Changing a nanobody against a YozE family protein

The target is a YozE family protein from Gammaproteobacteria, possibly a single domain of it.

Target sequence: MNQRKHEPSNFYVWLLKQTDQKSPIGDLAKDVKIDTFFPRAGSSIEPFKKYLMQKSVDSLVIQALEDAWLKYSESNTSEITGLTRP

Starting nanobody, numbered sequentially: QVQLQESGGGLVQAGGSLRLSCATSTHIFNNHNMAWFRQAPGKEREFVAVLSRSGGSADYANSVKNRFTISRDNAKNTVYLQMNSLKPEDTAVYYCAALRRFFLTSDEEDVDNWGQGTQVTVSS

Co-folded model of the target and the binder:
Amino acid sequence: MNQRKHEPSNFYVWLLKQTDQKSPIGDLAKDVKIDTFFPRAGSSIEPFKKYLMQKSVDSLVIQALEDAWLKYSESNTSEITGLTRP
Amino acid sequence: QVQLQESGGGLVQAGGSLRLSCATSTHIFNNHNMAWFRQAPGKEREFVAVLSRSGGSADYANSVKNRFTISRDNAKNTVYLQMNSLKPEDTAVYYCAALRRFFLTSDEEDVDNWGQGTQVTVSS
Repeated sequence: MNQRKHEPSNFYVWLLKQTDQKSPIGDLAKDVKIDTFFPRAGSSIEPFKKYLMQKSVDSLVIQALEDAWLKYSESNTSEITGLTRP
Repeated sequence: QVQLQESGGGLVQAGGSLRLSCATSTHIFNNHNMAWFRQAPGKEREFVAVLSRSGGSADYANSVKNRFTISRDNAKNTVYLQMNSLKPEDTAVYYCAALRRFFLTSDEEDVDNWGQGTQVTVSS
């Protein structure tokens, strides 16, 4: 697998690849894809969460963001640890 | 076949109250934000209210704020529109709608499914 497909700390790019999931994460991704003001950068969940809270979104949307961030972060961690093991 | 079924429309005097119901399938109900739209004679269909899938968030058109309340009964897969202090300007066909968006939106373009509509007539 090519690790250079995923830029470090680029949650936005990762999220847009989830649009085909039949899940709340997929639903979030589809809405984000058409939202030209959604934050493109951030080293933590906070800028994305703050943005969504300003849009008066439902708690399920915030939960989907939290779940997406966790999945993204696990992918990052796996790639880092996998590189250093002989 | 009918995926969204409105009921509760009718004739009511100005100042009166009416409650609309929209029954649907478990799948639609759990996977869509639910909304009401209305269309008065000779006018374009307009947004009235939207309720999130969880029931925790709602939004309303300015013309109906503080008079109308959207709510849901999860056991019956039913969304309600409680309409109080009705005015002749509220006369319209009211449509239940299931929205594709995960965010709360009021755009007709985001509607996946429409009901057939129920007539509300408010006499002066």

All structures and binding effects here are computed rather than measured, so they may be mistaken.

What happens when the nanobody takes Ser57 to Ile, Leu99 to His and Phe102 to Tyr? Ser57 grazes the target, Leu99 has no lasting contact, and Phe102 nestles among target Pro24, Asp27, Leu28, Leu60, Val61 and Ala64. Predicted affinity decreases sharply, and no reliable binding position emerges. A hydroxyl may suit that largely greasy pocket poorly, though any of the swaps could be responsible.

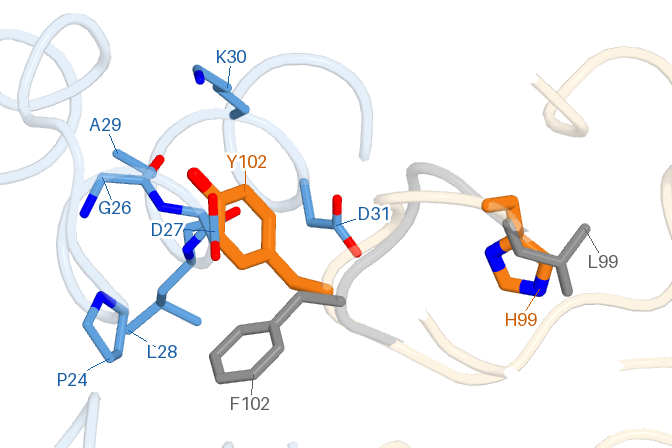
Phe102 to Tyr and Leu99 to His overlaid on the earlier pose near target Pro24, Asp27 and Leu28, with old side chains gray, new ones orange and target residues blue. Each close-up shows one of several predicted models, with close polar atoms joined by dashes; some don't hold up in repeat predictions, and the text doesn't count them.

How does Phe102 to Tyr fare alongside Ser57 to Arg and Asp110 to Tyr? Asp110 has no regular partner on the target. Again predicted affinity decreases steeply and the placement is uncertain. Tyr102 is the shared suspect.

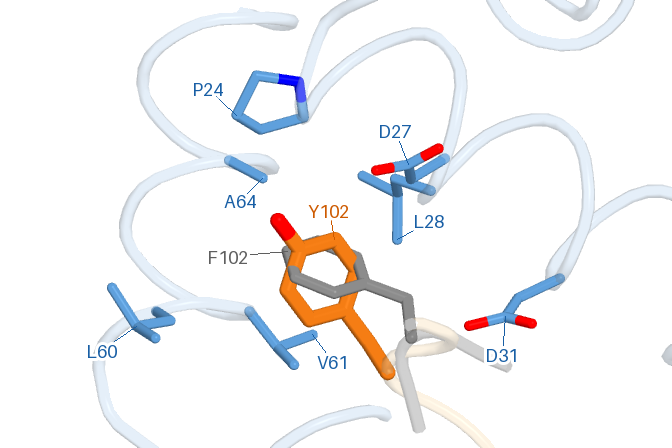
Phe102 to Tyr near target Leu28, Leu60 and Val61.

What about Phe103 to Tyr with Asp110 to Tyr? Phe103 lies against target Leu28, Asp31, Leu52, Lys55 and Val61. The result is a large decrease in predicted affinity, with no dependable structure to explain it. The starting design remains the baseline.

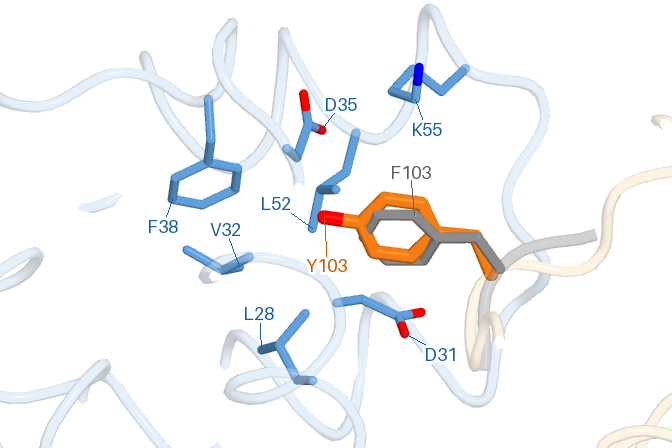
Phe103 to Tyr near target Leu28, Asp31 and Leu52.

What do Asn31 to Thr, Ser57 to Lys and Thr105 to Ile do? Of the old residues, only Ser57 reaches the target, brushing Val57 and Asp58. Predicted affinity increases, and this mutant becomes the baseline. Lys57 leans on target Val57, Ile105 meets target Ile34, and Thr31 skims target Asp27, which gains a salt bridge from nanobody Arg100. Meanwhile, Phe103 leaves target Leu28 and Val61. Extra nonpolar contact and charge pairing may both help, but no swap can be singled out.

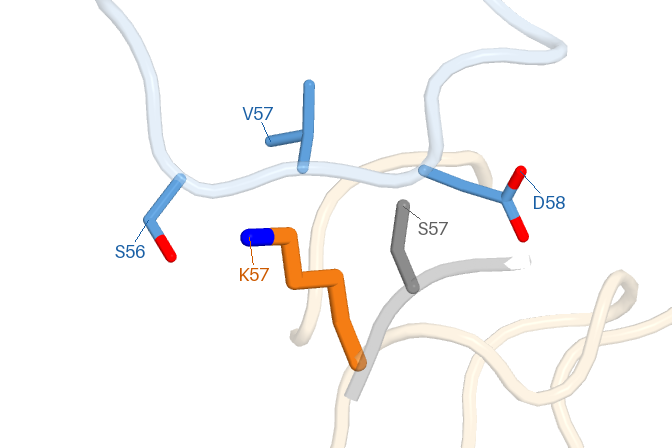
Ser57 to Lys beside target Ser56, Val57 and Asp58.

Does returning Lys57 to Ser, with Ser106 to Arg, matter? Lys57 rests on target Val57, while Ser106 has no stable contact. Predicted affinity decreases heavily. Ser57 only grazes target Ser56, Arg106 finds no partner, and nanobody Ser52 loses its hydrogen bond to target Asp58. The longer lysine may have helped seat this loop, CDR2.

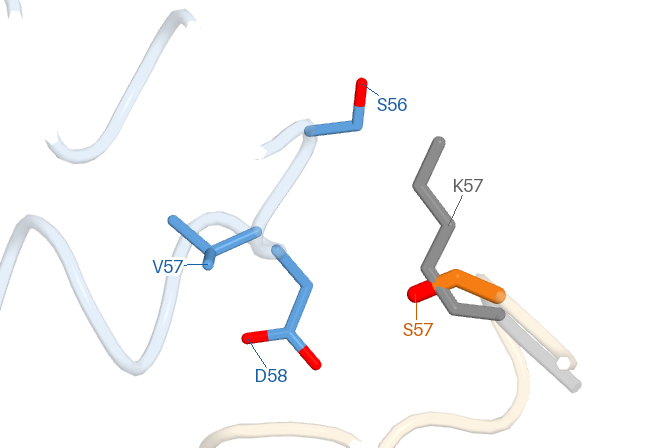
Lys57 to Ser beside target Ser56, Val57 and Asp58.

How do Phe103 to Tyr and Asp110 to Tyr behave on the current baseline? Phe103 now touches target Asp31, Asp35, Leu52, Lys55 and Val57, and Asp110 is still unengaged. This time predicted affinity increases, so both swaps carry forward. Tyr103 keeps the ring's contacts and hydrogen bonds to target Asp35, while Tyr110 covers target Ile34. The same pair hurt the starting design, so context matters: perhaps the ring's changed seating now lets a hydroxyl reach the acid.

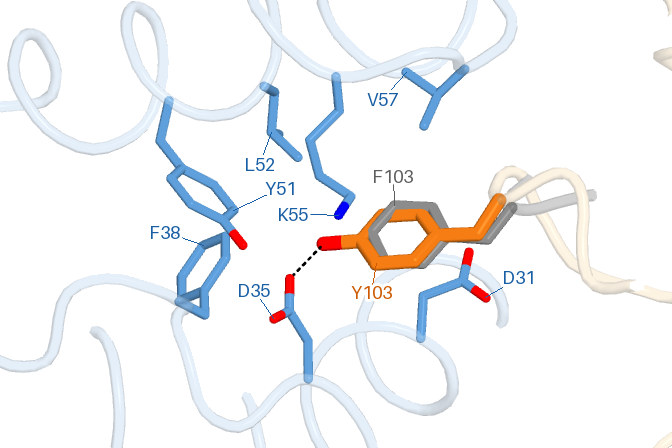
Phe103 to Tyr near target Asp35, Leu52 and Lys55.

What follows from Tyr103 to Phe, Leu104 to Gly and Val111 to Ile? Tyr103 bonds to target Asp35, Leu104 lightly meets target Ser56, and Val111 has no consistent contact. Predicted affinity decreases greatly, and the complex cannot be modelled with confidence. Besides the missing hydroxyl, glycine could loosen this loop, CDR3.

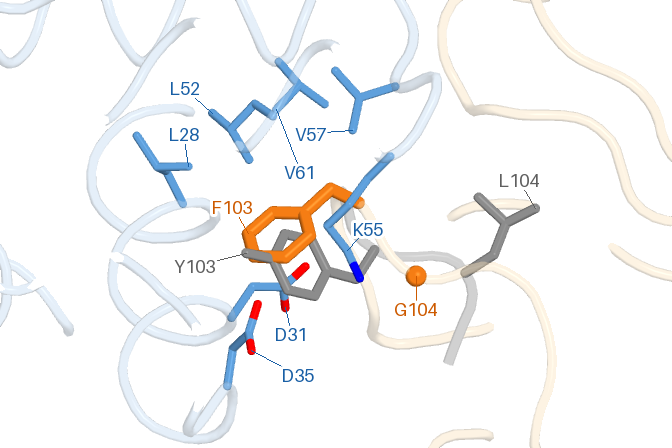
Tyr103 to Phe and Leu104 to Gly near target Asp35, Lys55 and Val57.

And Tyr103 to Leu, with Asn33 to Ala and Gly56 to Asp? Only the tyrosine holds the target steadily. There is a steep decrease in predicted affinity and no trustworthy arrangement. Leucine offers neither ring nor hydroxyl, and the new aspartate might be unwelcome near an acidic surface.

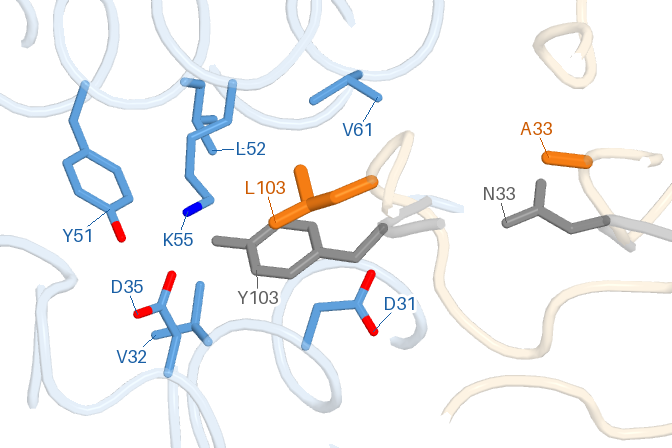
Tyr103 to Leu and Asn33 to Ala, with target Asp31, Asp35 and Leu52.

What if two rings go, through Phe102 to Gly and Tyr110 to Gly? The first fills the pocket around target Leu28 and Val61, and the second covers target Ile34. Predicted affinity decreases sharply. Gly102 makes only glancing contact and Gly110 nothing steady. The nanobody shifts, and its Ser52 and Ser54 lose their hydrogen bonds to target Asp58. Losing so much buried nonpolar surface is the likely cause.

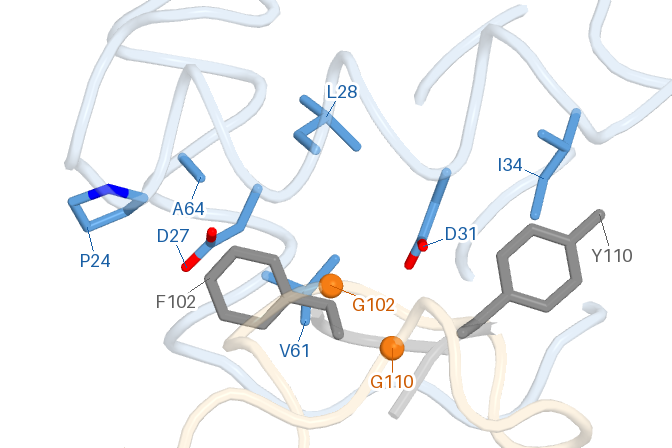
Phe102 to Gly and Tyr110 to Gly, with target Leu28, Ile34 and Val61.

How do the larger side chains of Ser52 to Arg and Phe102 to Trp fare? Ser52 hydrogen bonds to target Asp58, and Phe102 occupies its pocket. A large decrease in predicted affinity follows. Arg52 forms a salt bridge with Asp58, but the nanobody moves, its Ser54 lets go of that acid, and Trp102 misses target Leu28. Either residue may be too bulky.

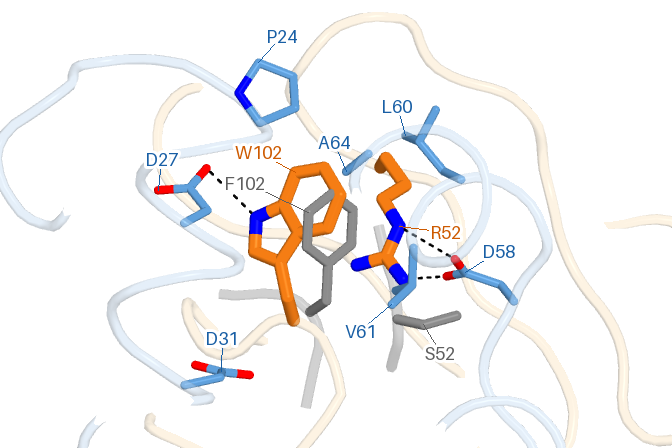
Phe102 to Trp and Ser52 to Arg near target Asp58, Leu60 and Val61.

What comes of Ser54 to Thr with Tyr103 to Phe? Ser54 bonds to target Asp58 through both backbone and side chain, and Tyr103 bonds to target Asp35. Predicted affinity decreases, though less drastically. Thr54 loses the backbone bond, while Phe103 loses the Asp35 bond and its contact with target Val57. Both polar losses plausibly contribute.

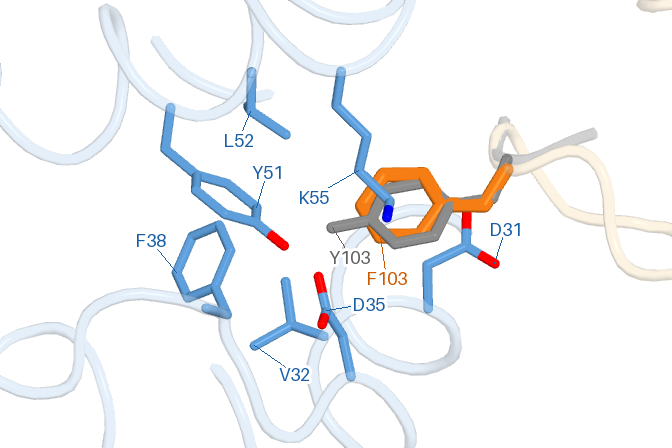
Tyr103 to Phe near target Asp35, Leu52 and Lys55.

Do the conservative swaps Arg53 to Lys, Ile105 to Leu and Tyr110 to Phe make a difference? Arg53 pairs with target Asp27 and lies along Leu60. Ile105 brushes target Asp31 and Ile34, and Tyr110 covers the latter. Predicted affinity decreases markedly. Phe110 keeps its contact, but Lys53 and Leu105 disengage, and the shifted nanobody loses its serine bonds to target Asp58. Arginine's reach and broad, flat tip may matter as much as its charge.

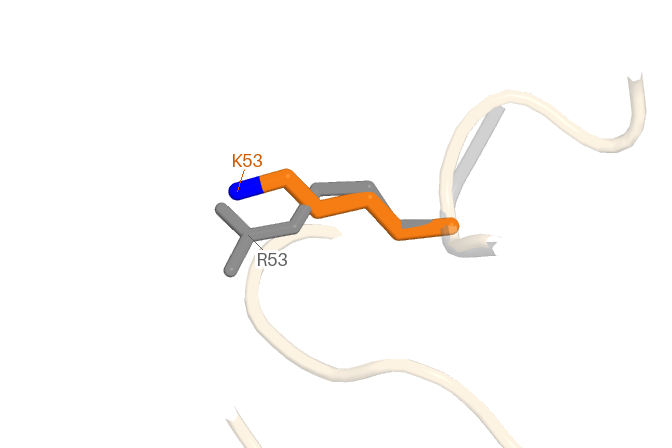
Arg53 to Lys, with the old nanobody overlaid on the new pose and no target residue close enough to draw.

What about Arg101 to His and Asp112 to Tyr? Arg101 forms a salt bridge with target Asp31 and a hydrogen bond to the backbone of target Lys30, while Asp112 has no fixed partner. Predicted affinity decreases by a wide margin. His101 only skims Asp31, and Tyr112 stays unengaged. Shorter and mostly neutral, histidine probably cannot replace those bonds.

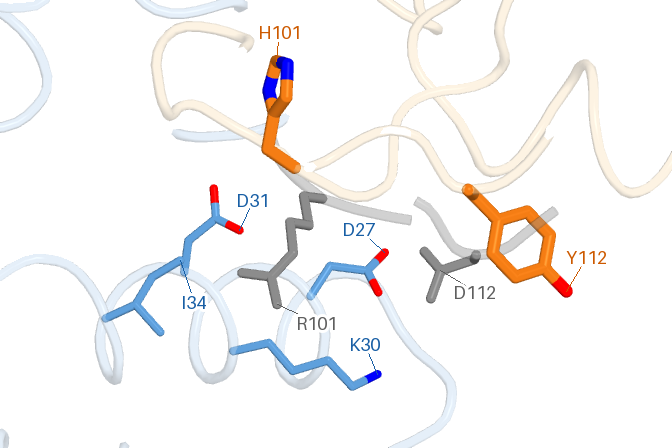
Arg101 to His and Asp112 to Tyr, with target Lys30 and Asp31.

How does the nanobody respond to Arg101 to Leu, Phe102 to Tyr and Asp112 to Glu? The first two positions grip target Asp31 and the pocket, and the third is free. Predicted affinity again decreases severely, leaving the binding position unresolved. Leucine cannot form a salt bridge, and every mutant with Tyr102 has fared badly.

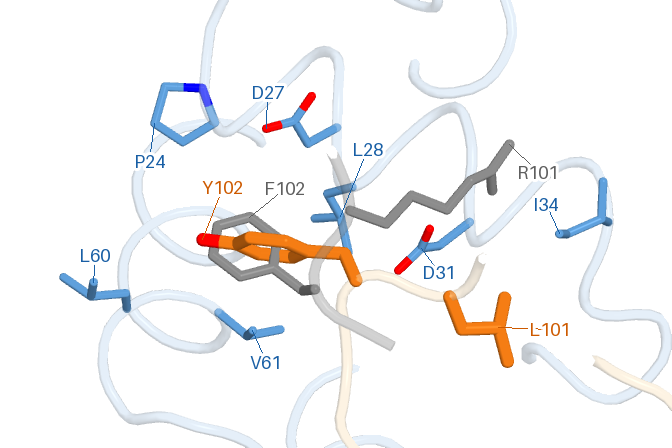
Phe102 to Tyr and Arg101 to Leu near target Leu28, Asp31 and Leu60.

What happens with Tyr103 to Ile and Tyr110 to Met? Tyr103 spans target Asp31, Asp35, Leu52, Lys55 and Val57, and Tyr110 rests on target Ile34. The decrease in predicted affinity is large. Ile103 reaches only target Asp31 and Ile34, and Met110 scarcely meets Ile34. Broad rings seem to cover these surfaces better.

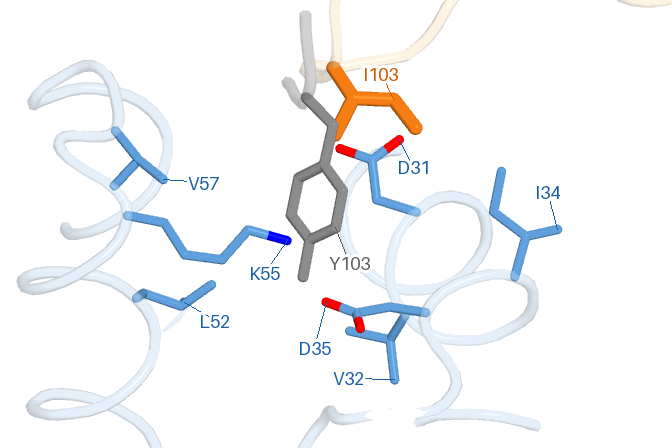
Tyr103 to Ile near target Asp31, Ile34 and Asp35.

What do Ser52 to Gly and Ser106 to Arg do together? Ser52 hydrogen bonds to target Asp58, and Ser106 remains unengaged. Predicted affinity increases, and both swaps are kept. Gly52 just grazes Asp58, and Arg106 has no steady contact. However, nanobody Ser54 gains a hydrogen bond to target Ser59, and Phe102 and Leu104 form backbone-to-backbone bonds with target Asp58 and Ser56, respectively. Removing a side chain may let the loops settle closer. Arg106 also appeared in a poorer mutant, so its contribution is unclear.

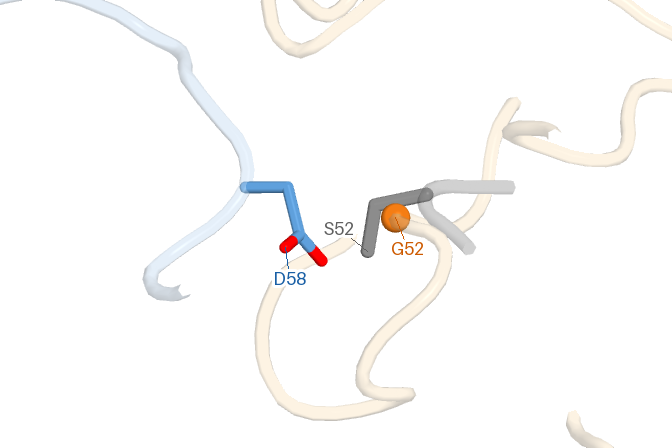
Ser52 to Gly beside target Asp58.

That mutant is the best overall, with a confidently modelled interface and a predicted affinity far above the start. It carries Thr31, Gly52, Lys57, Tyr103, Ile105, Arg106 and Tyr110.

Final nanobody: QVQLQESGGGLVQAGGSLRLSCATSTHIFNTHNMAWFRQAPGKEREFVAVLGRSGGKADYANSVKNRFTISRDNAKNTVYLQMNSLKPEDTAVYYCAALRRFYLIRDEEYVDNWGQGTQVTVSS

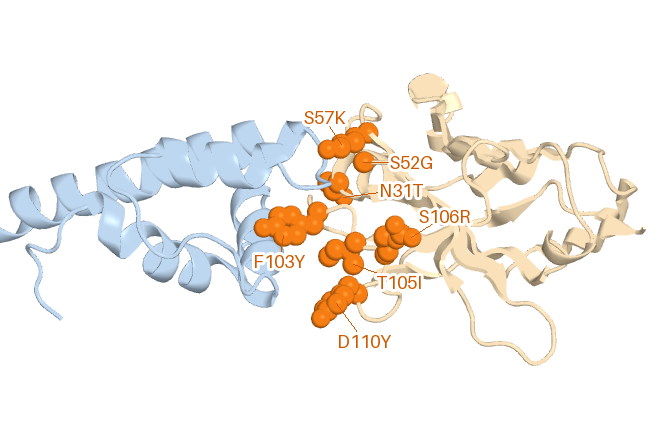
The final complex, with the target pale blue, the nanobody pale orange and side chains that differ from the start as orange spheres.

The predictions favor aromatic rings in CDR3, flanked by partners for the target's acids. Nanobody position 102 suits phenylalanine, in the pocket lined by target Pro24, Leu28, Leu60, Val61 and Ala64. Once Thr31, Lys57 and Ile105 are present, tyrosines suit position 103, reaching target Asp35, and position 110, covering target Ile34. Arginines at 53 and 100 pair with target Asp27, and one at 101 pairs with target Asp31. Near target Asp58, the models prefer glycine at nanobody position 52, serine at 54 and lysine at 57.

They disfavor crowding position 52, resizing or hydroxylating Phe102, removing the rings at 103 and 110, and replacing Arg53 or Arg101. Because these swaps all came in groups, each preference remains an inference.